The target is a response regulator transcription factor from Sphingobacteriales.

Target sequence: MVKRILIIEDDPGILELLYFIFETEGYKVDGFLKGKSAADITLLKPDLIILDIRIEGFAQTGDQICADLKAIIPPYNTPVLLLSAEKNLSQLAAACFSDSFLAKPFDLNTLLKRVSELAA

Starting minibinder sequence: MSKKDVKRFMRELKKQPTKEDKLALFELFKKNGGKFPGPYSKEEIEAAKVRLRVEKRFKKRNKQ

In silico complex, binder last:
Amino acid sequence: MVKRILIIEDDPGILELLYFIFETEGYKVDGFLKGKSAADITLLKPDLIILDIRIEGFAQTGDQICADLKAIIPPYNTPVLLLSAEKNLSQLAAACFSDSFLAKPFDLNTLLKRVSELAA
Amino acid sequence: MSKKDVKRFMRELKKQPTKEDKLALFELFKKNGGKFPGPYSKEEIEAAKVRLRVEKRFKKRNKQ
Repeated sequence: MVKRILIIEDDPGILELLYFIFETEGYKVDGFLKGKSAADITLLKPDLIILDIRIEGFAQTGDQICADLKAIIPPYNTPVLLLSAEKNLSQLAAACFSDSFLAKPFDLNTLLKRVSELAA
Repeated sequence: MSKKDVKRFMRELKKQPTKEDKLALFELFKKNGGKFPGPYSKEEIEAAKVRLRVEKRFKKRNKQ
């Protein structure tokens, strides 16, 4: 019963760290430097989705992807955490109905706690 | 944690020779909230390895 985390993060150093920390905590990680549509994300069947808002070279921002995930019919219930340096992160999170958000730079233990609660 | 903390941690992590050393470094990183101003000493890493081994033995004993 291994929980799967899908991560879209275009900073390769941060993505590499997130692979290490979550795999060490017992998660399976599917990490991507490039964006994925909501449809493509659902095909990967994650238990938790972590999205940066700014995604270099992709047509959608992470909050737009989150809004698409939340608009799926019938309802798609996989939780979404926004992880971003955007100044208006809380406003964007509310508008797209993300399950949680965490600002960069972030506290490692806060991230781990948030992820464990969302993926439970 | 900052991008500098991430870069320093990942650089030191890649230097660790065994999985056990990597896990010990990660435990120290977690205890410091993801701050990594510089490398830990050999003594600090070895102490973290001992703590992890004790935790493992306690877990095994409780399952028997």

Every binding outcome here is computed from the interface of a predicted structure, so neither structures nor outcomes are measured.

## Trial 1

Problem: What do p.Met1Arg, at the binder's N-terminus, and p.Phe29Tyr, in its helix 2, do to the starting design?

Solution: The variant comes out far behind in the prediction, leaving the start as the running best. Binder Met1 lies against target Leu17, Phe106 and Leu108 and shares a backbone hydrogen bond with Phe106. Arg1 keeps none of this, probably because its charge suits the nonpolar patch poorly. Binder Tyr29 retains target Leu108 and adds Leu17.

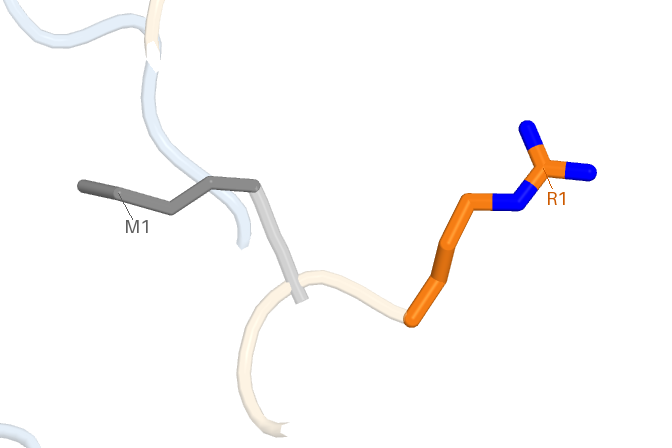
Substitution p.Met1Arg, with the old binder overlaid on the new pose, has the old side chain gray and the new orange; target residues, otherwise blue, are too distant to draw. Throughout, dashed lines are the polar contacts of just the one model drawn; the discussion ignores those that don't recur across predictions.

## Trial 2

Problem: How does the binder fare with p.Phe9Met in helix 1 and p.Leu23Phe in helix 2?

Solution: It is expected to be a much weaker binder. Its Phe9 covers target Leu17 and Phe20, whereas Met9 reaches only Leu17. Binder Phe23 settles against target Thr24, but binder Phe29 loses target Leu108. The missing contact between aromatic rings may outweigh the gains.

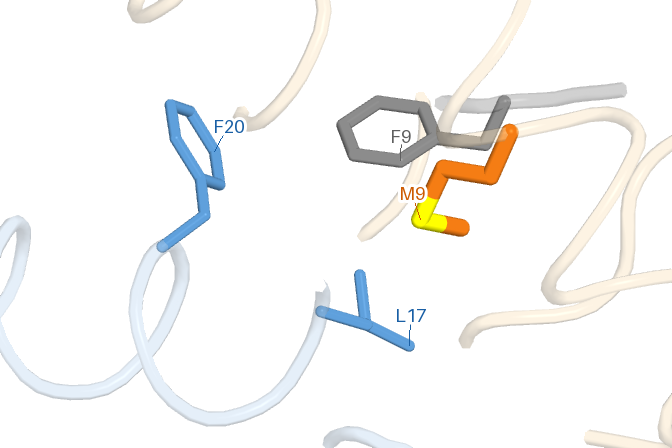
Substitution p.Phe9Met is shown with target Leu17 and Phe20.

## Trial 3

Problem: Suppose p.Met10Ile in helix 1 accompanies p.Phe29Tyr. What follows?

Solution: This pair falls far behind in the prediction. Binder Ile10 still meets target Glu16 and Leu17, and binder Tyr29 still meets target Leu108. Only the contact between binder Met1 and target Leu108 disappears, which hardly explains so large a drop.

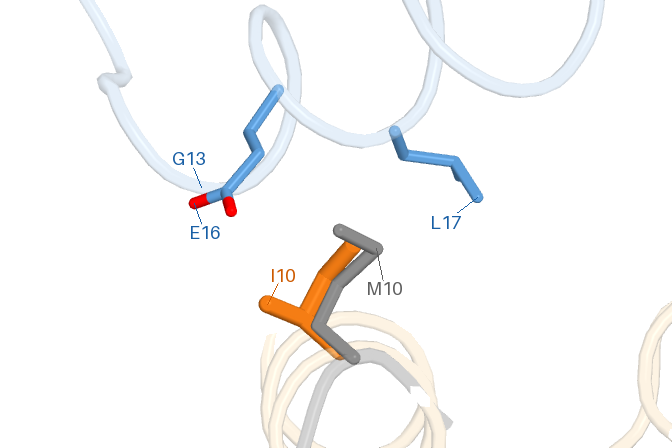
Target Gly13, Glu16 and Leu17 appear beside p.Met10Ile.

## Trial 4

Problem: What if p.Met10Ile is paired with p.Val6Ile, one helical turn away?

Solution: A weaker binder is expected. Binder Ile6 keeps target Leu17 and adds Ile14, while binder Ile10 keeps methionine's partners. The contacts offer no clear cause, though branched isoleucine may fit less easily than flexible methionine.

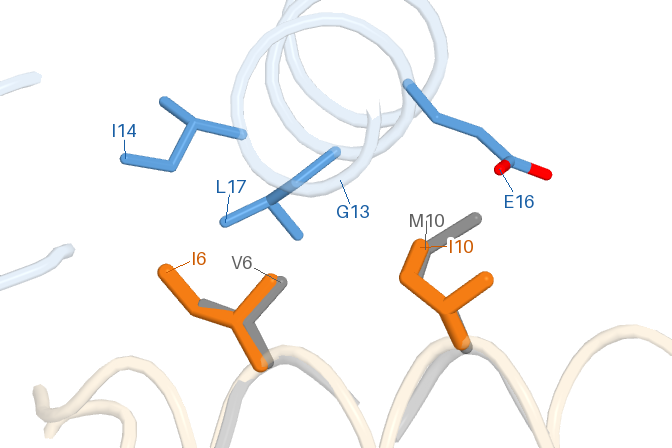
Substitutions p.Met10Ile and p.Val6Ile appear with target Gly13, Ile14, Glu16 and Leu17.

## Trial 5

Problem: Both p.Lys3Arg and p.Leu13Phe enlarge side chains in helix 1. What is their effect?

Solution: The design comes out behind in the prediction. Binder Arg3 preserves the salt bridge to target Asp11, and binder Phe13 stays on target Phe20. Among other shifts, binder Phe9 loses that same ring, suggesting that its larger neighbour displaces it.

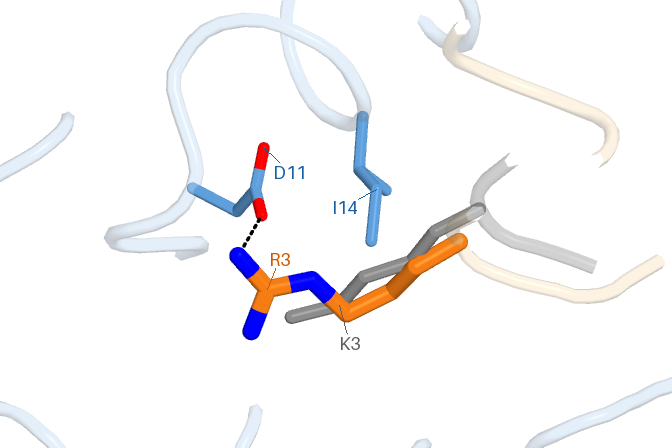
Substitution p.Lys3Arg is drawn with target Asp11 and Ile14.

## Trial 6

Problem: How does helix 2 respond to p.Leu23Arg and p.Phe26His?

Solution: The prediction puts the variant far behind. In the running best, binder Phe26 rests on target Phe20, Ile21 and Thr24, while binder Leu23 grazes that threonine. The variant cannot be placed reliably, perhaps because both replacements are too polar for this surface.

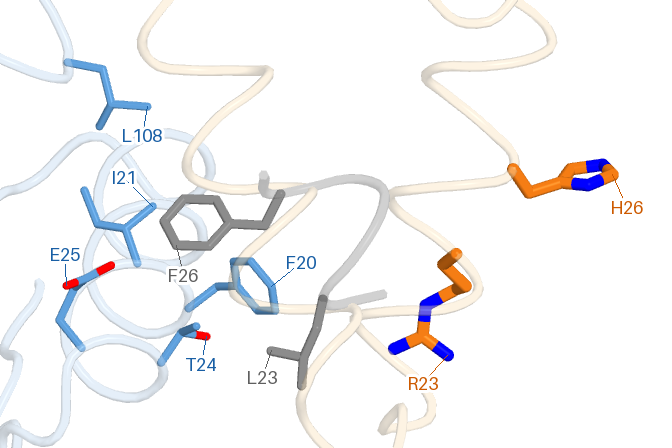
Substitutions p.Phe26His and p.Leu23Arg are overlaid on the earlier pose near target Phe20, Ile21 and Thr24.

## Trial 7

Problem: Where do p.Lys14Phe in helix 1 and p.Phe26Leu leave the design?

Solution: It lands far behind in the prediction, with no dependable binding arrangement. Binder Phe14 cannot form lysine's salt bridge to target Glu16, and binder Leu26 offers less surface than an aromatic ring. Either loss could be responsible.

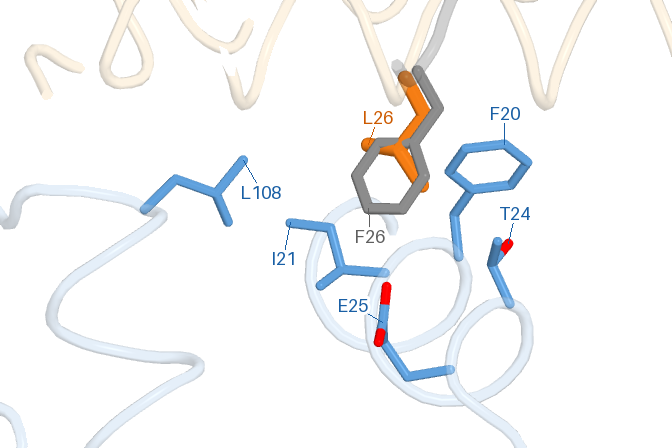
Substitution p.Phe26Leu appears with target Phe20, Ile21 and Thr24.

## Trial 8

Problem: What comes of combining p.Phe9Val with p.Lys30Met in helix 2?

Solution: A much weaker binder is expected, and it sits differently on the target. Binder Lys30 forms a salt bridge with target Glu25, lies along Leu108 and Leu112, and makes a backbone hydrogen bond to Asn109. Met30 meets only target Phe106. Binder Val9 loses target Phe20 and scarcely reaches Leu17, so both helices plausibly lose an anchor.

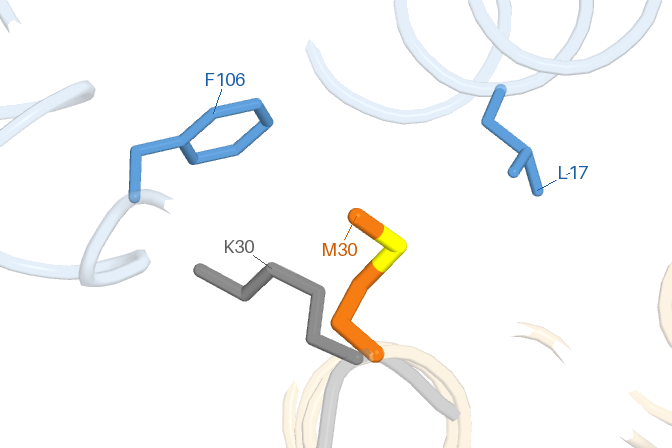
Substitution p.Lys30Met is shown with target Leu17 and Phe106, the old binder overlaid on the new pose.

## Trial 9

Problem: What happens with p.Met10Lys in helix 1 and p.Lys22Phe in helix 2?

Solution: The pair comes out far behind in the prediction, and its placement is uncertain. Binder Lys22 only brushes target Phe20, whereas binder Met10 lies against target Glu16 and Leu17. Putting a charge beside that leucine may be the costlier change.

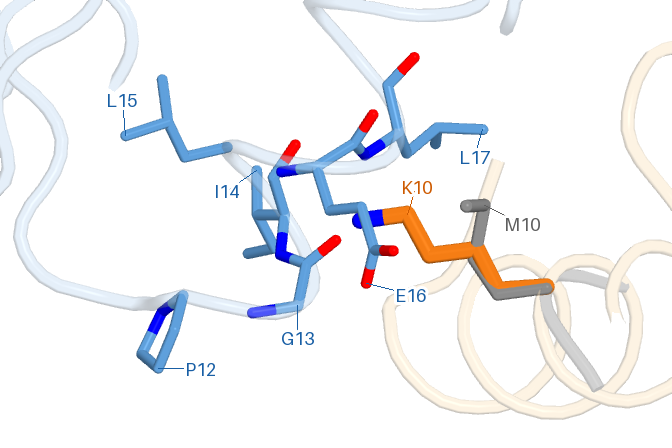
Substitution p.Met10Lys is overlaid on the earlier pose beside target Gly13, Glu16 and Leu17.

## Trial 10

Problem: Together, p.Met10Lys and p.Lys14Ile move a positive charge along helix 1. How does that compare?

Solution: It is expected to make a far weaker binder. Binder Lys10 takes over the salt bridge to target Glu16 but gives up the packing on Leu17, and binder Ile14 finds no lasting partner. The relocated bridge apparently cannot replace both original roles.

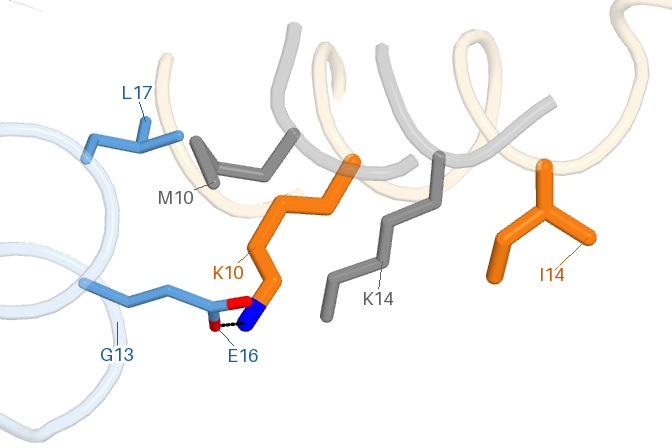
Target Gly13, Glu16 and Leu17 accompany p.Met10Lys and p.Lys14Ile.

## Trial 11

Problem: What should we expect from p.Leu13Ile with p.Phe26Asn?

Solution: The variant finishes far behind in the prediction. Both original binder residues touch target Phe20, but the new model is too uncertain to assign contacts. Replacing a broad ring with small, polar asparagine seems the more disruptive step.

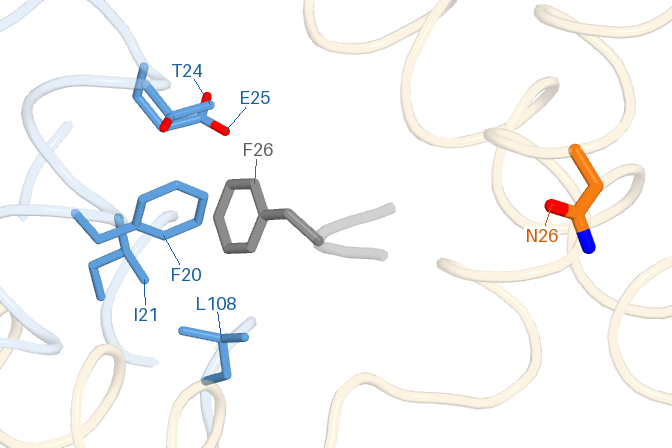
Substitution p.Phe26Asn is overlaid on the earlier pose with target Phe20, Ile21 and Thr24.

## Trial 12

Problem: How do p.Phe26Met and p.Gly33Leu, in the loop after helix 2, fare together?

Solution: They come out far behind in the prediction, without a trustworthy pose. Binder Gly33 shares a backbone hydrogen bond with target Leu108, a close approach that a side chain might obstruct. The binder also loses its ring at position 26, so the causes cannot be separated.

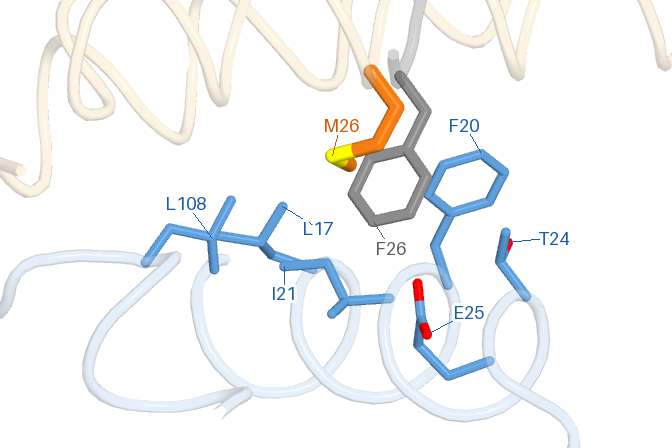
Substitution p.Phe26Met is drawn among target Leu17, Phe20, Ile21 and Thr24.

## Trial 13

Problem: And if p.Phe26Met comes with p.Phe9Trp?

Solution: Again a much weaker binder is expected, and no reliable placement emerges. Tryptophan may be too bulky where binder Phe9 meets target Leu17 and Phe20. However, the recurring result at binder position 26 suggests that its six-membered ring matters.

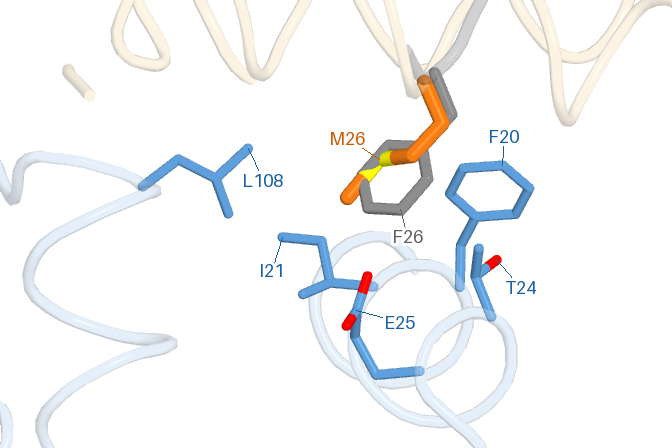
Target Phe20, Ile21, Thr24 and Glu25 are shown around p.Phe26Met.

## Trial 14

Problem: Both p.Met1Leu and p.Leu13Ile exchange one nonpolar side chain for another. What results?

Solution: The prediction places this design behind the running best. Binder Leu1 retains methionine's packing and its backbone hydrogen bond to target Phe106. Binder Ile13 stays on target Phe20, joined by binder Met10. These contacts do not explain the decline.

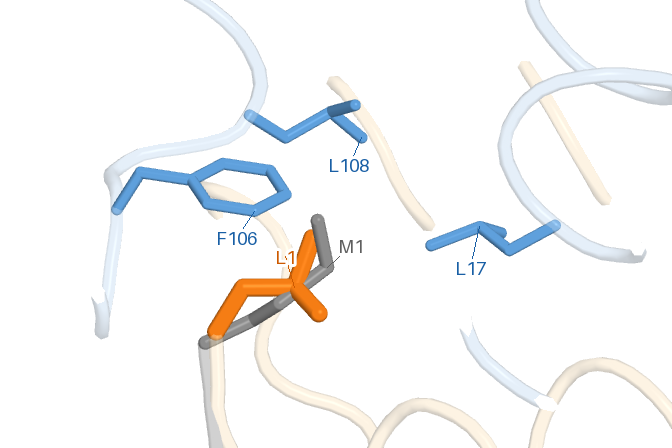
Substitution p.Met1Leu appears with target Leu17, Phe106 and Leu108.

## Trial 15

Problem: What do p.Val6Ala in helix 1 and p.Lys22Arg in helix 2 bring?

Solution: The variant comes out ahead in the prediction and becomes the running best, carrying both substitutions forward. Binder Val6 rests on target Leu17, while Ala6 only skims Ile14 and Leu17. Binder Arg22, like lysine, grazes target Phe20.

Elsewhere, binder Lys3 gains target Ile14 and binder Phe29 gains target Leu17, although binder Met1 loses target Leu108. Small, helix-favoring alanine may let its neighbours settle closer, but neither substitution is tested alone.

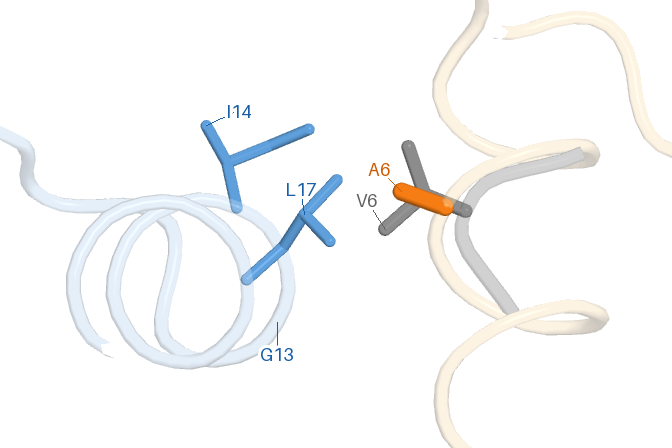
Substitution p.Val6Ala is shown with target Gly13, Ile14 and Leu17.

## Trial 16

Problem: How does this running best respond to p.Phe26Tyr and p.Phe29Leu in helix 2?

Solution: It is expected to be a stronger binder, and both substitutions join the running best. Binder Tyr26 keeps the ring against target Phe20, Ile21 and Thr24, and adds packing and a hydrogen bond to Glu25. Binder Leu29 holds target Leu108 but releases Leu17, which binder Ala6 now contacts.

Tyrosine plausibly suits a nonpolar patch with an acidic edge, though the smaller leucine may also contribute.

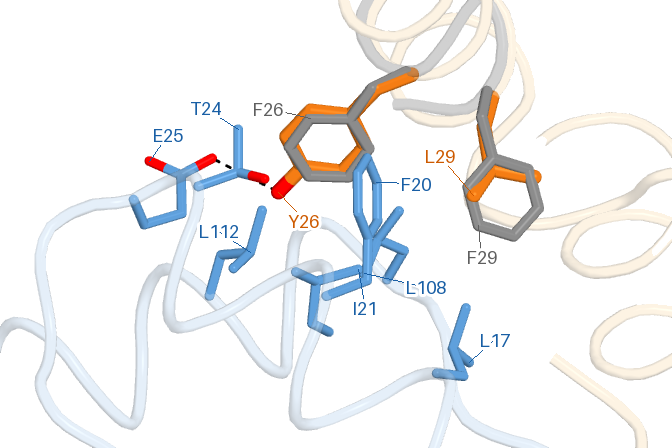
Substitutions p.Phe26Tyr and p.Phe29Leu appear with target Leu17, Phe20, Ile21, Thr24, Glu25 and Leu108.

## Trial 17

Problem: What follows from p.Met10Arg together with p.Arg51Met in helix 3?

Solution: The design drops far behind in the prediction. Binder Met10 by now touches target Glu16, Leu17 and Phe20. Arg10 keeps only Glu16, forming a salt bridge while binder Lys14 loses its own. Binder position 51 has no stable contact either way, so lost nonpolar packing is the likelier cause.

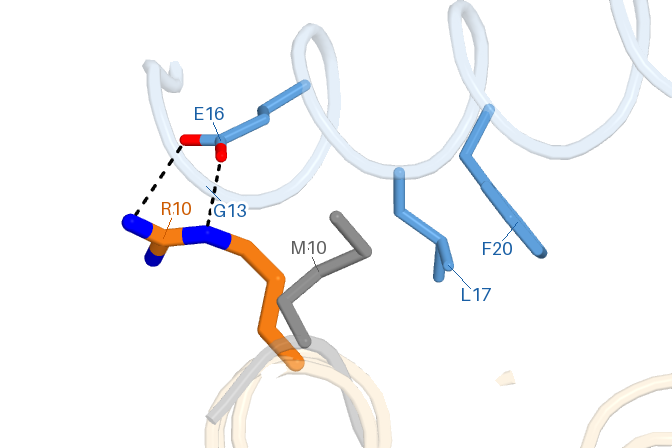
Target Gly13, Glu16, Leu17 and Phe20 are drawn beside p.Met10Arg.

## Trial 18

Problem: What happens when p.Gly33Tyr and p.Gly34Phe put rings into the loop after helix 2?

Solution: A far weaker binder is expected. Binder Phe34 gains packing against target Leu108, Asn109 and Leu112, but binder Tyr33 loses the backbone hydrogen bond to target Leu108. Binder Leu29 and Lys30 also leave that leucine, suggesting that the glycines permit a close fit.

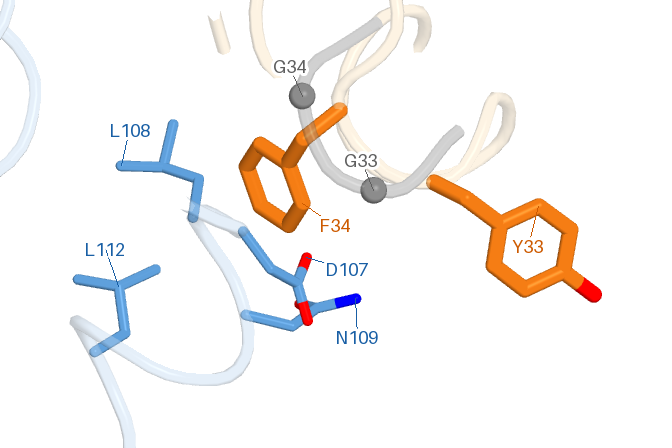
Substitutions p.Gly34Phe and p.Gly33Tyr appear with target Asp107, Leu108, Asn109 and Leu112.

## Trial 19

Problem: How does p.Met1Leu fare alongside p.Met10Trp?

Solution: The pair ends far behind in the prediction. Binder Leu1 preserves methionine's contacts. Binder Trp10 hydrogen-bonds to target Glu16 and keeps Phe20 but loses Leu17. Binder Ala6 also loses that leucine, and binder Lys14 loses its salt bridge, so the large ring probably disturbs its neighbours.

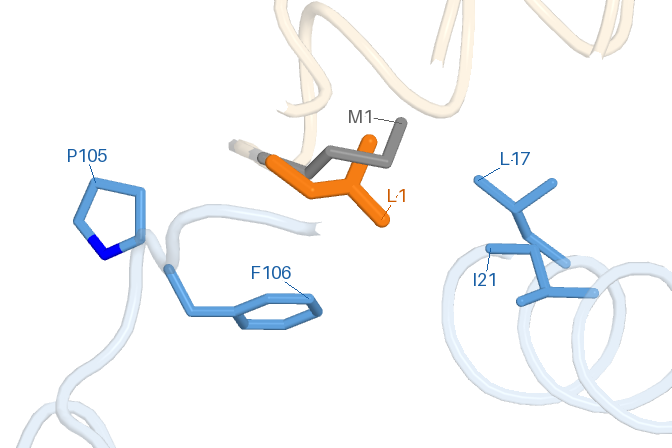
Substitution p.Met1Leu is shown with target Leu17, Ile21, Pro105 and Phe106.

## What the target wants

The overall best carries p.Val6Ala, p.Lys22Arg, p.Phe26Tyr and p.Phe29Leu. It comes out far ahead of the start in the prediction, with a confidently modelled interface.

Final sequence: MSKKDAKRFMRELKKQPTKEDRLALYELLKKNGGKFPGPYSKEEIEAAKVRLRVEKRFKKRNKQ

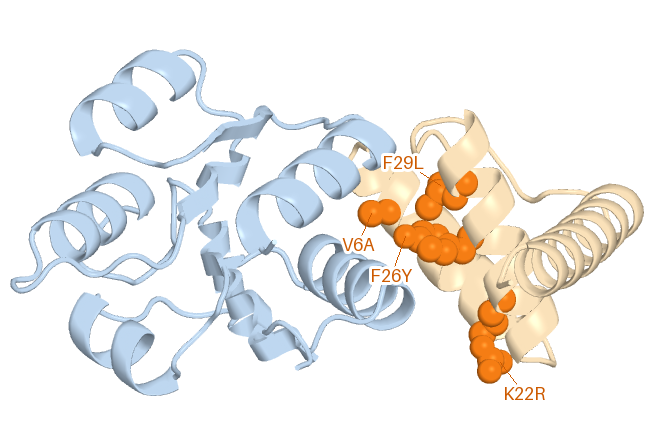
The final complex shows the target in pale blue and the binder in pale orange, with side chains changed from the start as orange spheres.

The predictions favor nonpolar cover over target Leu17, Phe20, Ile21, Phe106 and Leu108. On the binder, that means flexible methionines at positions 1 and 10, phenylalanine at 9, leucines at 13 and 29, and small alanine at 6. At position 26 they favor a six-membered aromatic ring, with tyrosine also bonding to target Glu25.

Around this core, they favor binder Lys3, Lys14 and Lys30 pairing with target Asp11, Glu16 and Glu25, respectively. Backbone hydrogen bonds from binder Met1 and Gly33 to target Phe106 and Leu108 complete the fit.

They disfavor charge at binder positions 1 and 10, branching or great bulk at 10, replacement of Phe9 or Leu13, loss of the six-membered ring at 26, and large side chains in the glycine loop. Because every trial changes two residues, each of these preferences remains an inference.